Reading substitutions in a nanobody against ribonuclease VapC

A tryptophan sits on a surface helix of ribonuclease VapC, with a glycine on one side of it in the sequence and a leucine about a turn further on. That is the landmark of the site where this nanobody is modelled to dock.

The target sequence is: MTRSPAVPGGTLVLDSEGLAKAVLRDRTVTGWLALARADDLRVITSAATLVEVVHPRINRPALEWTLSRLVVEPVTEPIARHAAALLADAGLHGHKNAIDAMLGATALAAHGPVTVLTSDPDDLTALCGGRVTVIKV

The starting nanobody is: QLQLVESGGGLVQAGGSLRLSCTASGRTDIMGWFRQGPGKEREFVALIFVETGSTYYADSVKGRFTISRDNAKNTLYLQMNSLKSEDTAVYYCAALPDFEPWAPTPLYWGKGTRVTVSS

Predicted starting complex, target first:
């Protein structure tokens, strides 16, 4: 086996659907998580994303196991202000897009290269532009 | 002991094309290409999920690079078209031989093959 170069940092980001699929053991999402883990990449989501994913009937042991394998980033005032700017620049308003914008701001603040797993890549692409790779899952 | 052997690197003019190959010595569930340019961190280029044939690309190469696999030969390909100077890098084949969700699975790497794109 050839000695690999030192693994720098990179970040894998789960949006609401990516996180929900991780909890459900979706094979595509768990494959991405296995790659990130094998390459020592950081895996994150936004605390705001939990509001969309966590519901009373969720499989709690699966949820807690999934969350233990990633970092839930807080929505700080700088992140919230950046999310608001992203919405304004994209011409978007309202609660419908706020969760995506907070995730987008979190992704843009992460150490790159950044990859985001989502079921709806159009919204995140509009918010983040070319600074992150957006993968539909 | 999964072994990955790359070939196909070389010097090519901007706008040109090159095809990389990587032969795996055993079963793989996910294969892909990563690259490390001069003074840069290693970055994801393309992946293929072997079971489904699903492919994924970094935004910087979409539309220009194509990943594919010949299952009979256990060989991964990267067709690189419309090459640019920023594509200059050592390209590494990587593979997960099989994985369980949430369990450690080692990522195997080839030695790399150098691609230089001149203007």
């Amino acid at each position: 086996m050839t000695r690999s170069p030192a693994v720098p940092g990179g970040t894998l980001v789960l949006d609401s659907e990516g996180l929900a699929k991780a909890v459900l053991r979706d094979r595509t999402v768990t494959g991405w998580l296995a790659l990130a883990r094998a390459d020592d990449l950081r895996v994150i989501t936004s605390a705001a994303t939990l509001v969309e994913v966590v519901h009373p009937r969720i499989n709690r042991p699966a949820l807690e196991w999934t969350l233990s394998r990633l970092v839930v980033e807080p929505v700080t005032e700088p992140i919230a202000r950046h999310a608001a700017a992203l919405l304004a620049d994209a011409g978007l308003h309202g609660h419908k897009n706020a969760i995506d914008a907070m995730l987008g701001a979190t992704a843009l603040a992460a150490h790159g290269p950044v990859t985001v797993l989502t079921s709806d890549p159009d919204d995140l692409t509009a918010l983040c532009g070319g600074r992150v790779t957006v993968i539909k899952v | 002991q999964l072994q990955l052997v790359e070939s196909g690197g070389g010097l090519v003019q901007a706008g040109g094309s090159l095809r990389l190959s990587c032969t795996a010595s055993g079963r793989t569930d996910i294969m892909g290409w990563f690259r490390q340019g001069p003074g840069k961190e290693r970055e994801f280029v393309a992946l293929i999920f072997v079971e489904t044939g699903s492919t994924y690309y970094a935004d910087s190469v979409k539309g220009r690079f194509t990943i594919s696999r010949d299952n009979a030969k256990n060989t991964l390909y990267l067709q690189m078209n419309s090459l640019k100077s920023e594509d200059t890098a050592v390209y590494y084949c990587a593979a997960l031989p099989d994985f369980e969700p949430w369990a450690p699975t080692p990522l195997y790497w080839g030695k790399g093959t150098r691609v230089t794109v001149s203007s």

Every structure and every change in binding here comes from prediction, not from the bench. Numbering runs sequentially along each chain and follows no antibody scheme.

At the start, the binder's Phe44, Leu47, Phe49 and Tyr56 gather around that tryptophan, Trp32. The binder's Leu96, Phe99 and Leu107, in CDR3, lie along the same helix, while its Asp29 and Glu51 pair with target Arg27 and its Arg42 with target Asp39. Each mutant is built on and compared with the best design so far, the incumbent.

It seems from the prediction that the F99Y+W102F+L107V mutant binds less strongly than the incumbent. Binder Tyr99 keeps the phenylalanine's contacts and adds a hydrogen bond to the backbone of target Arg27. Position 102 stays against target Trp65 but trades Arg25 for Leu33 and Arg69, and position 107 keeps target Ala38 but trades Asp39 for Leu35. Binder Tyr56 also picks up target Thr28. The new contacts apparently do not repay the losses, though no single substitution can be blamed.

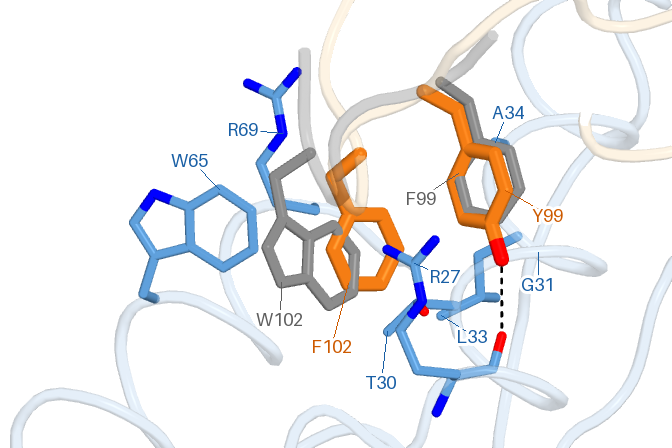
W102F and F99Y near target Arg27, Trp65 and Arg69, with old side chains in gray, new ones in orange and target residues in blue. Each close-up shows one of several predicted models, with close polar atoms joined by dashes; a bond that most other predictions lack is treated as absent in the text.

Think of I30Y as a large downgrade to predicted binding. Ile30, in the binder's CDR1, rests against target Gly31 and Leu35, and with tyrosine there the complex cannot be placed reliably. A glycine lets a partner come very close to a helix, so there may be no room for the ring.

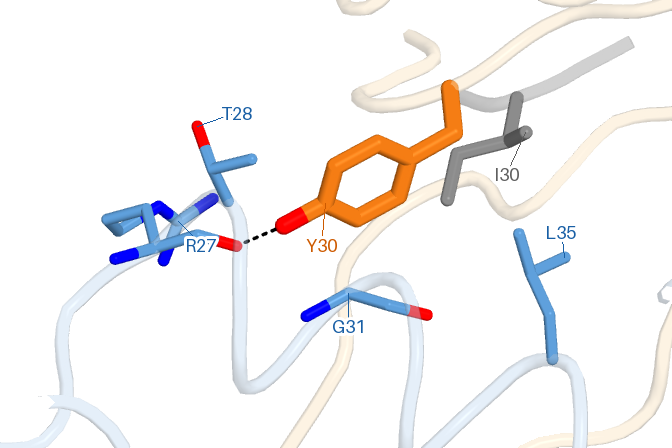
I30Y beside target Arg27, Thr28, Gly31 and Leu35.

With Y56R in place, the target is predicted to be engaged far worse than by the incumbent. Binder Tyr56 spans target Trp32 on the helix and Ile135 on a strand, whereas the arginine mutant has no dependable docking. A flexible, charged side chain is presumably a poor replacement for a ring against two hydrophobic neighbours.

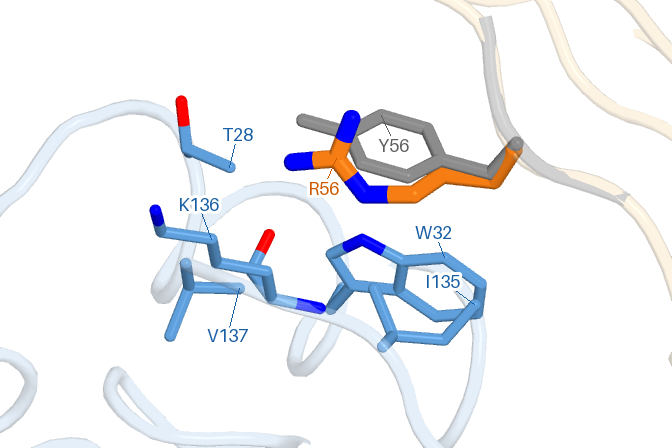
Y56R laid onto the earlier design's pose, with target Thr28, Trp32, Ile135, Lys136 and Val137.

Modelled binding to the target, given L47K, drops sharply. Leu47, on the binder strand leading into CDR2, touches target Trp32 and Leu35, and the lysine version finds no settled position. The likely cost is burying a charge against nonpolar side chains.

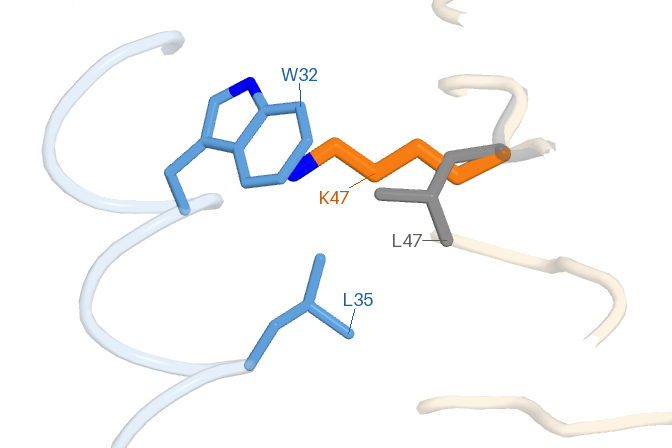
L47K laid onto the earlier design's pose, with target Trp32 and Leu35.

Incorporating L47D+F49W+P104E is expected to reduce affinity greatly. In the incumbent, Leu47 meets target Trp32 and Leu35, Phe49 covers target Thr28, Gly31 and Trp32, and Pro104 only grazes target Arg37. The mutant's placement is too uncertain to give new contacts. A buried acid, an oversized ring or a loosened CDR3 could each contribute.

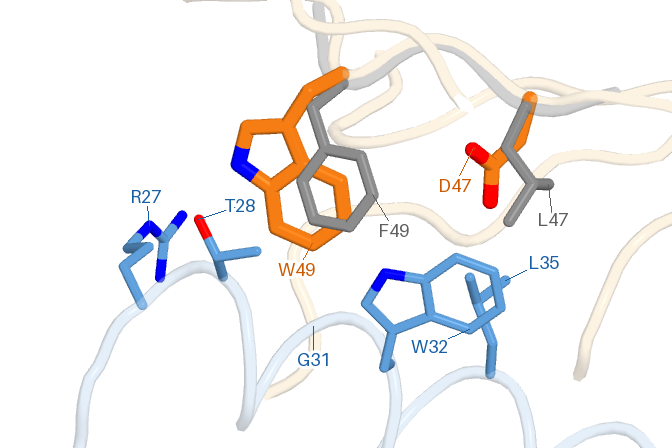
F49W and L47D laid onto the earlier design's pose, with target Arg27, Thr28, Gly31, Trp32 and Leu35.

Y56M probably impairs binding, and by a wide computed margin. No trustworthy arrangement replaces the tyrosine's contacts with target Trp32 and Ile135. Methionine is uncharged and hydrophobic, so charge alone cannot explain both this and the arginine result. The position may need the flat ring itself.

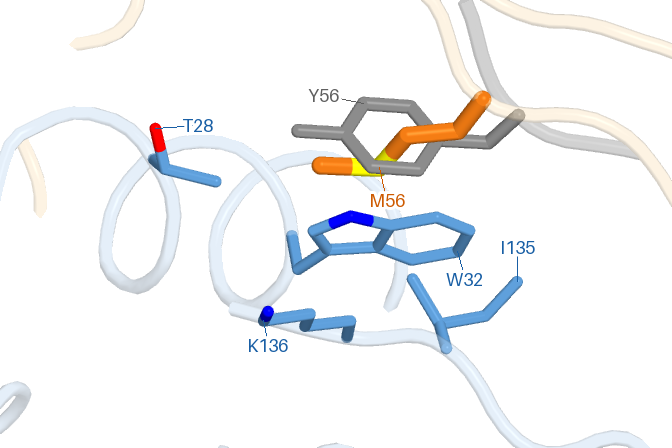
Y56M beside target Thr28, Trp32, Ile135 and Lys136.

The T105M+L107V+Y108L mutant seems, as modelled, to bind less strongly than the incumbent. At this end of CDR3, Thr105 brushes target Ala38, Leu107 leans on target Ala38 and Asp39, and Tyr108 has no consistent partner. The new contacts cannot be read with confidence. L107V has now appeared in two weaker mutants, which is suggestive, but it has company both times.

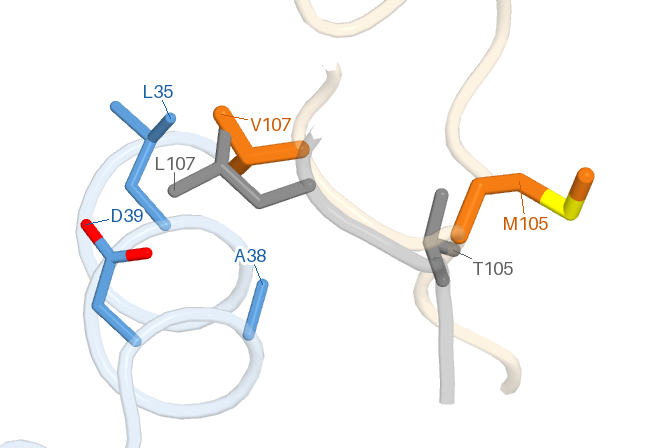
L107V and T105M near target Leu35, Ala38 and Asp39.

Think of E51D as a neutral substitution for predicted binding. Glutamate and aspartate at this CDR2 position both form a salt bridge with target Arg27, whose long side chain can plausibly adjust to the shorter acid. The starting design remains the incumbent.

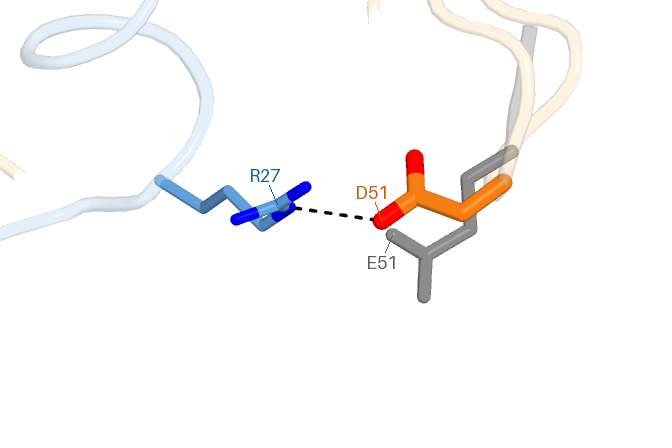
E51D beside target Arg27.

With F49S in place, the modelled engagement of the target is far worse than the incumbent's. Binder Phe49 lies over target Thr28, Gly31 and Trp32, while the serine mutant gives no convincing complex. The ring likely fills the hollow above the glycine, which a small polar side chain would leave empty.

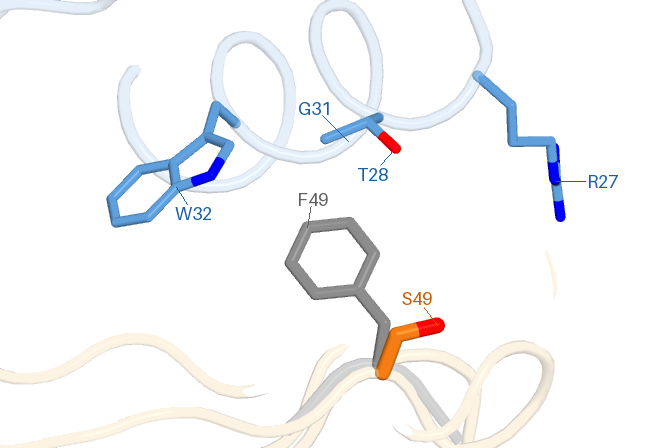
F49S laid onto the earlier design's pose, with target Arg27, Thr28, Gly31 and Trp32.

Predicted binding, given Y56I+P101T+A103D, falls steeply. Beforehand, binder Tyr56 touches target Trp32 and Ile135, Pro101 sits against target Thr30, and Ala103 just reaches target Arg37. Afterwards the docking is unresolved. Losing the tyrosine would fit the other results at 56, but the two CDR3 changes may matter too.

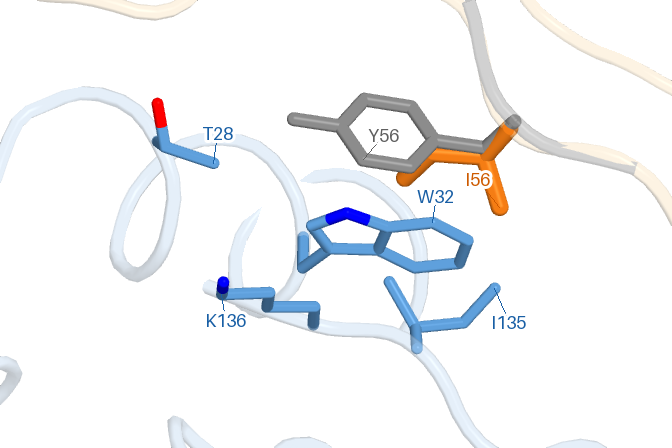
Y56I laid onto the earlier design's pose, with target Thr28, Trp32, Ile135 and Lys136.

Incorporating M31E is expected to boost affinity greatly, and this mutant becomes the incumbent. Neither methionine nor glutamate at this position, at the end of the binder's CDR1, keeps a steady hold on the target. Elsewhere, target Leu35 gains a contact with binder Leu107 and loses one with binder Ile30. The contacts do not explain so large a gain; an indirect effect on how the loops sit is one possibility.

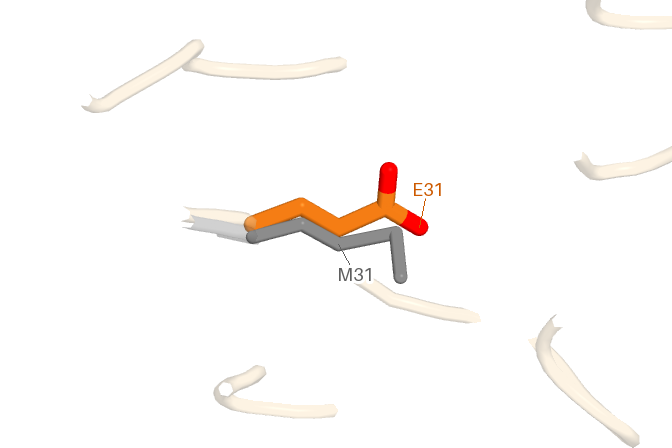
M31E, with no target residue close enough to be drawn.

L107Q, on the new incumbent, probably impairs binding, and the predicted loss is large. Binder Leu107 now lies against target Leu35, Ala38 and Asp39, and glutamine leaves the binding mode in doubt. The two side chains are of similar size, which points to polarity as the problem.

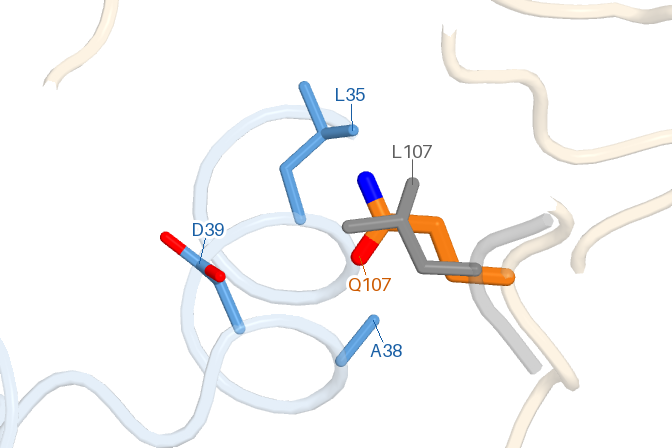
L107Q beside target Leu35, Ala38 and Asp39.

It seems from the model that the L47D mutant binds far less strongly than the incumbent. The leucine's contacts with target Trp32 and Leu35 give way to an ill-defined complex. Here the acid does the damage without F49W or P104E. Since lysine also fares badly, the spot appears to want a nonpolar side chain over either charge.

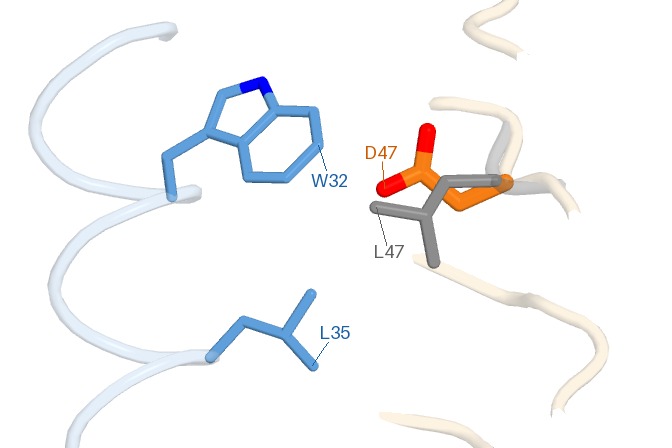
L47D laid onto the earlier design's pose, with target Trp32 and Leu35.

Think of L107Y as a major downgrade to computed binding. Where leucine fits against target Leu35, Ala38 and Asp39, tyrosine yields no reliable fit. Taken with glutamine, and more loosely with the valine mutants, this suggests that both leucine's shape and its nonpolar character count.

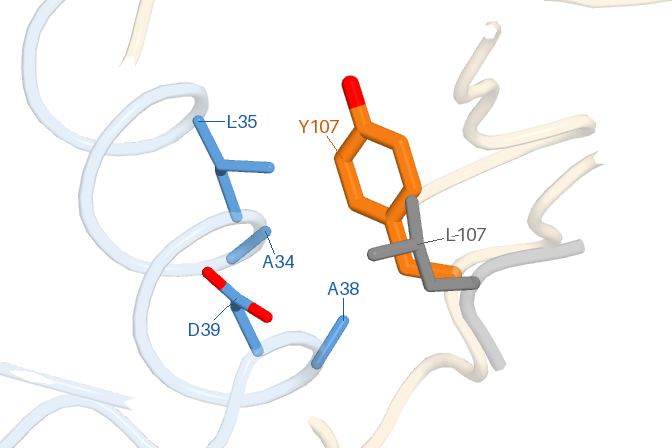
L107Y beside target Ala34, Leu35, Ala38 and Asp39.

With E51D+T52S+W102D in place, the target is predicted to be engaged better than by the incumbent, and all three substitutions are kept. Binder Asp51 preserves the salt bridge to target Arg27, and position 52 has no lasting target contact before or after. At 102, a tryptophan resting against target Arg25 becomes an aspartate that forms a salt bridge with it. That new pair is the tempting explanation, since E51D alone is neutral on the starting design, but no mutant separates W102D from T52S.

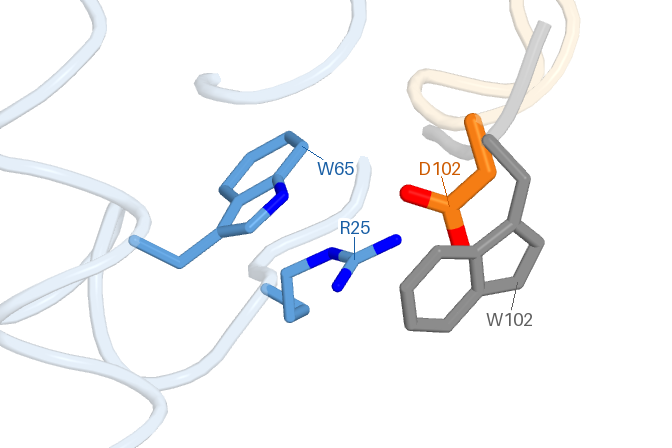
W102D beside target Arg25 and Trp65.

The best design overall is M31E+E51D+T52S+W102D, which has a confidently modelled interface and is predicted to bind far better than the start.

Its sequence is: QLQLVESGGGLVQAGGSLRLSCTASGRTDIEGWFRQGPGKEREFVALIFVDSGSTYYADSVKGRFTISRDNAKNTLYLQMNSLKSEDTAVYYCAALPDFEPDAPTPLYWGKGTRVTVSS

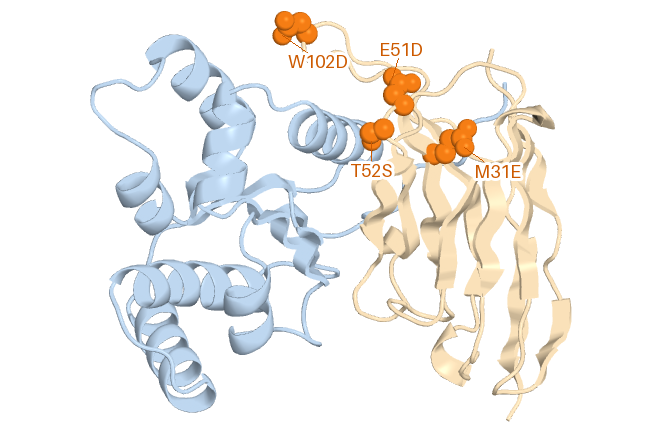
The whole final complex, with the target in pale blue, the binder in pale orange and the side chains that differ from the start as orange spheres.

What the predictions favor against VapC is a closely fitted hydrophobic centre over target Gly31, Trp32 and Leu35. On the binder that means leucine at 47 and 107, phenylalanine at 49, tyrosine at 56 and isoleucine rather than a large ring at 30. Binder Phe44, Leu96 and Phe99 add to this surface, though none is tested alone.

Around that centre, the predictions favor acids facing the target's arginines: binder Asp29 and either acid at 51 for Arg27, and, less certainly, Asp102 for Arg25. The final model also pairs binder Arg42 with target Asp39 and has hydrogen bonds from binder Glu41, Asp59 and Lys62 to the target around His111, Thr133 and Val134, all untested. Glutamate at binder position 31 is strongly favored despite having no steady target contact. The changes to avoid are a charge at 47, a small polar residue at 49, loss of the ring at 56, and a polar or bulky replacement at 107.